# Shaping a nanobody against an archaeal RNHCP domain-containing protein

A proline marks this site, sitting in a loop between closely spaced cysteines. It belongs to an archaeal RNHCP domain-containing protein, possibly represented here by a single domain, and the binder facing it is a 119-residue nanobody. All structures and binding effects described here are computational predictions and should not be taken as laboratory results.

Target sequence: MSEDEPVPYEVESRVSPPPAHCPHCNSLLPDDLGILECVTCSAQVKVEHFPTREAWMKEKVTCPSCNHVLVAGVDTRPADIRCSKCKHEFTLSKKIIKVEIECPACDRSLRITQRPGERKLRCPACMEIFKISF

Starting nanobody: QVQLVESGGGLVQAGGTLKLSCAASGSISRINYMAWYRQAPGKQRELVASIWFDGTTKYADSVKGRFTISKDNAENTLYLRMNSLKPEDTAVYYCKALITTRGRARVYWGQGTQVTVSS

Here is the predicted structure of the unmutated complex.
Amino acid sequence: MSEDEPVPYEVESRVSPPPAHCPHCNSLLPDDLGILECVTCSAQVKVEHFPTREAWMKEKVTCPSCNHVLVAGVDTRPADIRCSKCKHEFTLSKKIIKVEIECPACDRSLRITQRPGERKLRCPACMEIFKISF
Amino acid sequence: QVQLVESGGGLVQAGGTLKLSCAASGSISRINYMAWYRQAPGKQRELVASIWFDGTTKYADSVKGRFTISKDNAENTLYLRMNSLKPEDTAVYYCKALITTRGRARVYWGQGTQVTVSS
Repeated sequence: MSEDEPVPYEVESRVSPPPAHCPHCNSLLPDDLGILECVTCSAQVKVEHFPTREAWMKEKVTCPSCNHVLVAGVDTRPADIRCSKCKHEFTLSKKIIKVEIECPACDRSLRITQRPGERKLRCPACMEIFKISF
Repeated sequence: QVQLVESGGGLVQAGGTLKLSCAASGSISRINYMAWYRQAPGKQRELVASIWFDGTTKYADSVKGRFTISKDNAENTLYLRMNSLKPEDTAVYYCKALITTRGRARVYWGQGTQVTVSS
């Protein structure tokens, strides 16, 4: 075992709410629950999904330090977790969602992180620079 | 569910003018990019003109100065005004768009509209 090996302070949750869209401008809302602000038009939107809150509360997480399996016990993400066995503290972060998009120049599919707002991208196949907004 | 529908094609004499339209419909979050392509018989499809959400445009050398691309964001409609038409502009004109729906961005094509320029 290595005494110098870093211990992760962040573990990705396996659960996210269904995607939600602003009722005013149809843009993707933040990947969260509660009262959210639309990135595009600043509208305040209440988003709730109780099955997600239950799944977050009950989510089993492996401690990155000692491999003890914990139940998160918190219905929000990100959540601060302290391992009951080894006392290592880490963040249970939001799930990273990847989606496929298509390059407008060469039509090739790219797999990128889905998040609200505008993205500037370079197609790795044809090098075209383009913008998309979710 | 997203559809692009072209209109405005037809038969015109050389030197004439046409205006093509492409209307986008469906559950659209944003139209990131729209373009006109054309394909003449026996030739590869080629870019004619494109316009980005921010208004940036690009034209093929063969149409520069004669064709103007524009859009109406409120109507989700793309236009191509074609002046000083030549017989070599004869082709099927296709609308292409990169459209965001429900967090995905995909390319859509219209069915095409025929433009025929007689000498």

Numbering runs sequentially along each chain, rather than by an antibody scheme.

That proline is the target's Pro104, and the binder's Tyr33, Trp52, Lys96 and Leu98 gather around it. CDR3 runs alongside the target strand containing Glu102, while CDR1 reaches the target's Asn26 and its C-terminal Ile132 and Ser133. Each step mutates the baseline, meaning the best design so far, and is compared with it.

## Step 1: p.Ser29Val

This CDR1 mutation outperforms the starting design in silico. The binder's serine hydrogen-bonds to the backbone of target Asn26, whereas valine packs against that residue. A small nonpolar surface seems to serve better here, even though binder Gly103 loses its backbone hydrogen bond to target Gln114. Val29 enters the baseline.

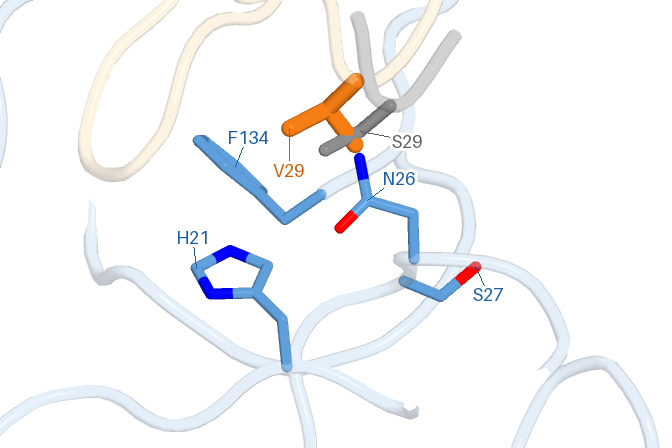
The p.Ser29Val mutation near target His21, Asn26, Ser27 and Phe134, with the old side chain gray, the new one orange and target residues blue. Throughout, dashed lines are the polar contacts of just the one model drawn; the text goes by what most predictions agree on, which may be fewer bonds.

## Step 2: p.Asn32Asp + p.Leu98Gly + p.Gly103Ile + p.Val107His

Predicted affinity is far lower, and the variant cannot be placed reliably on the target. In the baseline, binder Asn32 engages target Ile132 and Ser133, Leu98 covers target Pro104, Phe130 and Ile132, and Val107 holds target Glu102. Binder Gly103 is peripheral. Removing the leucine side chain could hollow out a hydrophobic cluster, but no single mutation can be blamed.

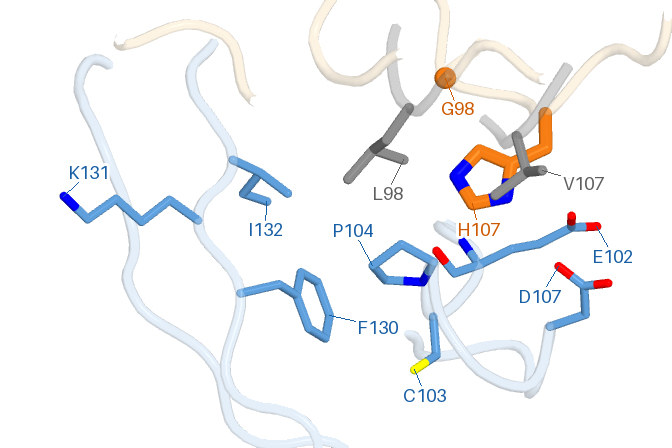
The p.Val107His and p.Leu98Gly mutations beside target Glu102, Pro104, Phe130 and Ile132.

## Step 3: p.Ile28Phe + p.Asn32His + p.Asp54His + p.Gly103Arg

The combination underperforms severely in silico, again without a trustworthy bound structure. Beforehand, binder Ile28 only grazes target Asn26, Asp54 grazes target Lys131, and Gly103 grazes target Val99 and Gln114. Asn32 alone is firmly engaged. Every replacement is bulkier, so crowding is plausible, though its source is unresolved.

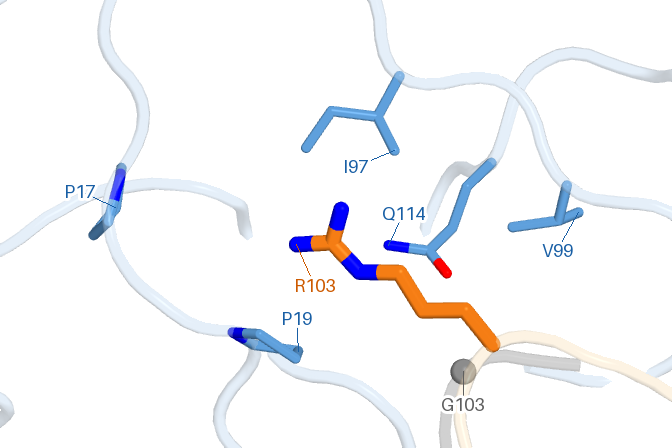
The p.Gly103Arg mutation near target Pro19, Val99 and Gln114.

## Step 4: p.Ile28Met

With this CDR1 mutation, predicted affinity is much lower and no convincing binding mode emerges. Binder Ile28 hardly reaches target Asn26, so its contacts do not explain the drop. Its branched side chain may support the loop's shape in a way that flexible methionine cannot.

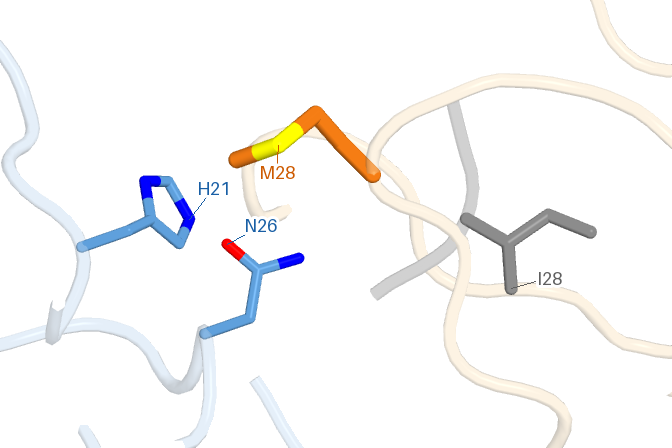
The p.Ile28Met variant laid onto the earlier design's pose, near target His21 and Asn26.

## Step 5: p.Asn32Gln

Lengthening this CDR1 amide underperforms the baseline in silico. Glutamine still packs on target Ile132 and hydrogen-bonds to the Ser133 backbone. Elsewhere, binder Asp54 gains a salt bridge to target Lys131, and binder Ala105 a backbone bond to target Glu100. However, binder Leu98 leaves target Phe130 and Ile132, and Val29 stops packing on target Asn26. The extra methylene may shift the binder enough to loosen that packing.

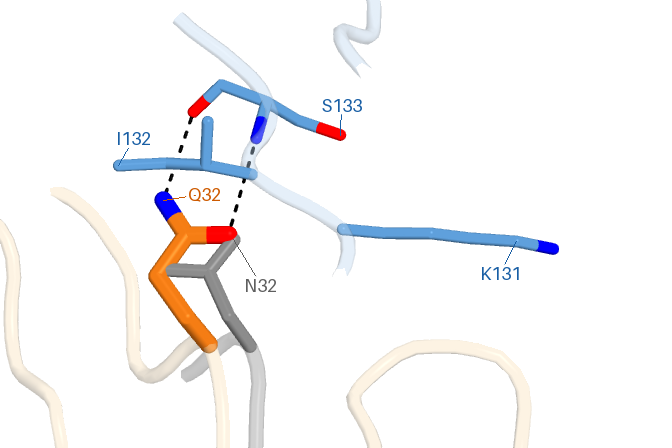
The p.Asn32Gln mutation against target Lys131, Ile132 and Ser133.

## Step 6: p.Ala105Gly

Predicted affinity is lower for this CDR3 mutation. The binder's alanine packs on target Ile101 and pairs backbone to backbone with Glu102. Glycine keeps the pairing and extends it to target Glu100, but gives up the packing. CDR1 contacts rearrange too, and binder Arg102 comes off target His21. The added hydrogen bonds apparently cannot repay a lost methyl group and a more flexible loop.

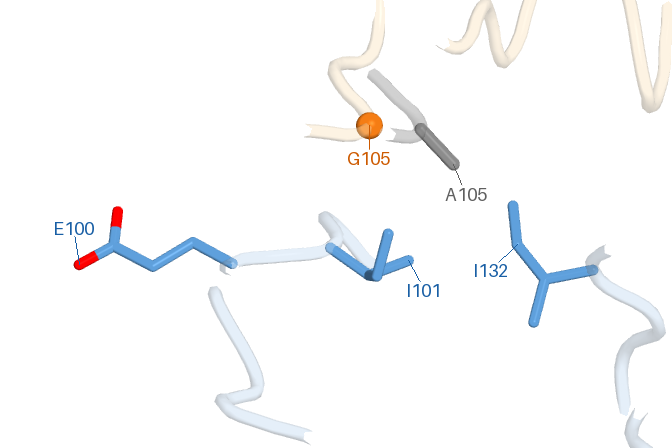
The p.Ala105Gly mutation beside target Glu100, Ile101 and Ile132.

## Step 7: p.Leu98Ile

In silico, this CDR3 swap underperforms by a wide margin and leaves the complex without a dependable model. Binder Leu98 nestles among target Pro104, Phe130 and Ile132. Isoleucine is similarly large and hydrophobic but branches closer to the backbone, suggesting that this patch selects for shape.

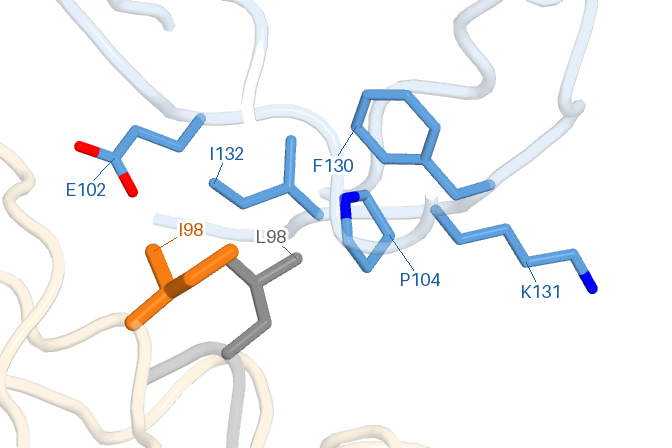
The p.Leu98Ile mutation among target Pro104, Phe130 and Ile132.

## Step 8: p.Arg30Leu

Leucine at this CDR1 position gives lower predicted affinity. Like arginine, it packs on target Ser133. Binder Arg102 loses its packing on target His21, while binder Val29, Asp54 and Ala105 gain polar contacts. These changes offer no clear explanation, although leucine gives up arginine's charge and reach without finding a new partner.

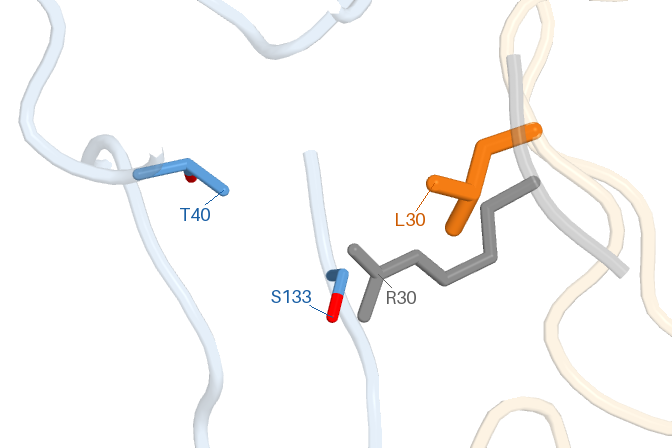
The p.Arg30Leu mutation near target Thr40 and Ser133.

## Step 9: p.Gly103Gln

Predicted affinity is essentially unchanged. At this CDR3 position, glutamine merely brushes target Val99 and Gln114, as glycine does, while neighboring binder Arg102 gains a hydrogen bond to target His21. There seems to be room for the side chain but little for it to do. The baseline keeps glycine.

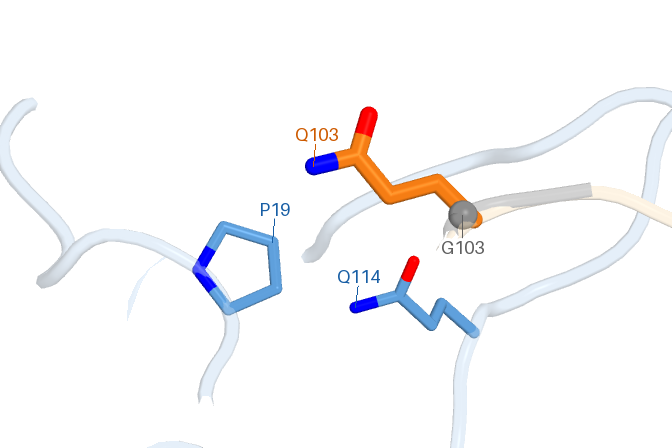
The p.Gly103Gln mutation near target Pro19 and Gln114.

## Step 10: p.Arg104Thr

Here predicted affinity is higher than the baseline's. The binder's arginine makes only glancing contact with target Glu100 and Phe134. Threonine hydrogen-bonds to the Glu100 backbone, and binder Gly103 recovers its bond to target Gln114. A short polar residue probably seats CDR3 against the strand better than a long, mobile one. Thr104 is carried forward.

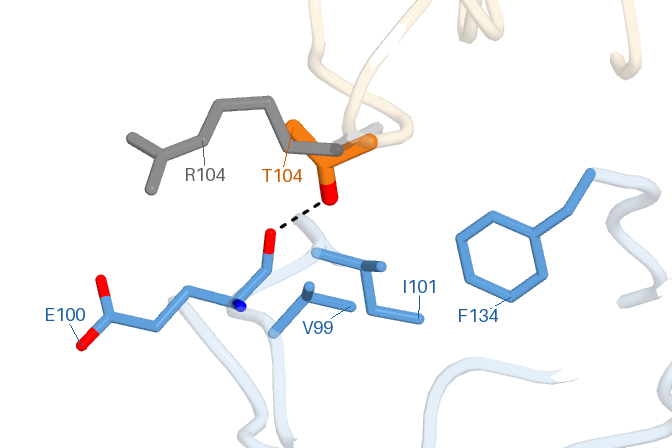
The p.Arg104Thr mutation beside target Val99, Glu100, Ile101 and Phe134.

## Step 11: p.Arg30Phe + p.Trp52Ile + p.Phe53Ile + p.Val107Asn

Together, these mutations outperform the baseline in silico. Binder Arg30 packs on target Ser133 and here forms a salt bridge with Glu118. Phenylalanine gives up the bridge and spreads across target Ser27, Thr40, Ser133 and Phe134. Binder Asn107 trades valine's packing on target Glu102 for hydrogen bonds to target Asp107 and the Cys103 backbone, while keeping the backbone bond to Glu102.

In CDR2, Ile52 abandons tryptophan's packing on target Pro104 and Phe130, and position 53 has no lasting contact before or after. Binder Lys58 gains a salt bridge to target Glu128, and Val29 reaches target Ser27. Meanwhile, binder Leu98 and Ala105 release target Ile132, and Trp109 loses its bond to target Asp107. The broad aromatic contact and new polar bonds may outweigh the losses, but the credit belongs to the set, and all four enter the baseline.

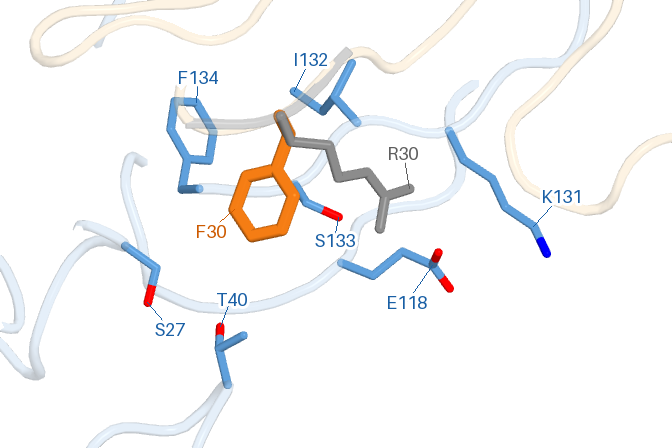
The p.Arg30Phe mutation among target Ser27, Thr40, Glu118, Ser133 and Phe134.

## Step 12: p.Val29Ser + p.Phe30Ser + p.Thr104Arg + p.Asn107Val

This variant underperforms heavily in silico. Binder positions 29, 104 and 107 return to their starting residues, giving up packing on target Asn26 and Ser27 and hydrogen bonds to target Glu100, Cys103 and Asp107. Binder Ser30 scarcely reaches target Ser133, and Arg102 lets go of target His21 and Asn26. The restored serine bond to Asn26 and valine packing on Glu102 seem too little to offset the combined weakening of CDR1 and CDR3.

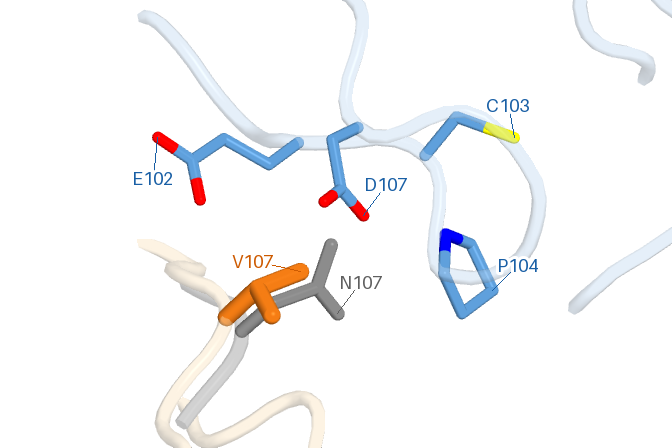
The p.Asn107Val mutation beside target Glu102, Cys103, Pro104 and Asp107.

## Step 13: p.Thr100Arg

Predicted affinity is sharply lower with this CDR3 mutation. Arginine preserves threonine's hydrogen bond to the target Ser133 backbone and its packing on Phe134. Binder Val29 loses target Ser27 and Gly103 loses target Gln114, modest changes for so large an effect. The long side chain may disturb the neighboring loops.

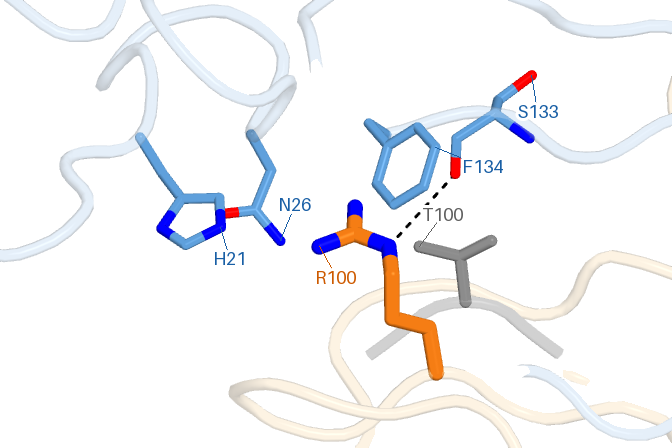
The p.Thr100Arg mutation near target His21, Asn26, Ser133 and Phe134.

## Step 14: p.Val29Ala + p.Phe30Val + p.Lys96Arg + p.Leu98His

The result is far lower predicted affinity. Binder Ala29 just skims target Cys25 and Asn26, and Val30 retains only target Ser133. Binder Arg96 reproduces lysine's bonds to target Pro104 and Asp107. His98 stays on target Pro104 and bonds to the Glu102 backbone, but leaves Phe130. The salt bridge from binder Lys58 to target Glu128 also disappears. Reduced nonpolar packing is a likely cause, though the mutations cannot be separated.

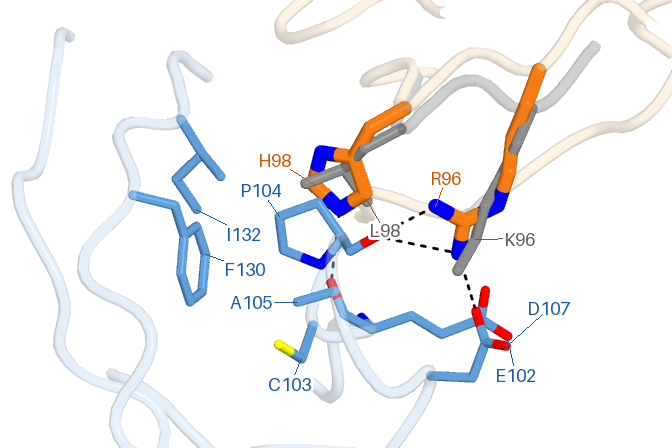
The p.Lys96Arg and p.Leu98His mutations around target Glu102, Pro104, Asp107 and Phe130.

## Step 15: p.Ile28Leu + p.Phe30Asn + p.Lys96Arg + p.Asn107His

This set greatly underperforms in silico and yields no credible arrangement of the complex. It replaces the binder's broadly packed Phe30, both Lys96 and Asn107 at target Asp107, and Ile28, which has no persistent target contact. Losing the aromatic surface or crowding the polar site could each contribute, but new contacts cannot be assessed.

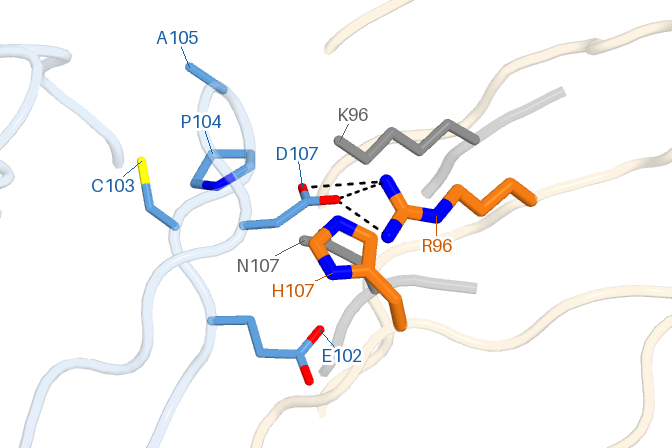
The p.Asn107His and p.Lys96Arg mutations near target Glu102, Cys103, Pro104 and Asp107.

## The resulting design

The best design comes from step 11 and carries p.Ser29Val + p.Arg30Phe + p.Trp52Ile + p.Phe53Ile + p.Arg104Thr + p.Val107Asn. Its predicted affinity is far higher than the starting nanobody's, and its interface is modelled with confidence.

Final nanobody: QVQLVESGGGLVQAGGTLKLSCAASGSIVFINYMAWYRQAPGKQRELVASIIIDGTTKYADSVKGRFTISKDNAENTLYLRMNSLKPEDTAVYYCKALITTRGTARNYWGQGTQVTVSS

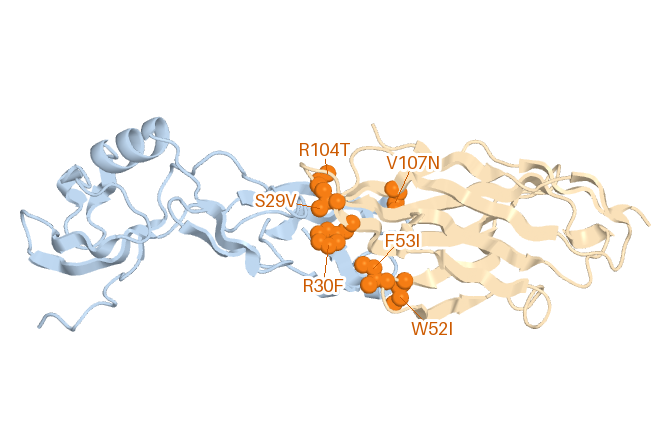
The whole final complex, with the target pale blue, the binder pale orange and side chains that differ from the start shown as orange spheres.

## What this target wants

The predictions favor closely fitted packing around target Pro104 and Phe130, with leucine at binder position 98 and Tyr33 also resting on the proline. In CDR1, they favor a small hydrophobic residue at 29, against target Asn26 and Ser27, and the short amide of Asn32 at target Ile132 and Ser133. Phenylalanine at 30 covers the surface between target Ser27 and Phe134, although it is never introduced alone.

In CDR3, the models prefer compact residues: Thr100 at the target's C-terminus, Thr104 at the target Glu100 backbone and Ala105 against target Ile101. Binder Lys96 and Asn107 supply polar partners for target Asp107, and Lys58 pairs with target Glu128, though none is tested in isolation.

The predictions argue against arginine at binder positions 100 or 104, leucine at 30, glutamine at 32 and glycine at 105. Apparently conservative swaps also deserve caution, since methionine at 28 and isoleucine at 98 each cause a large predicted loss. Extra hydrogen bonds are a poor guide on this surface when they come at the expense of packing.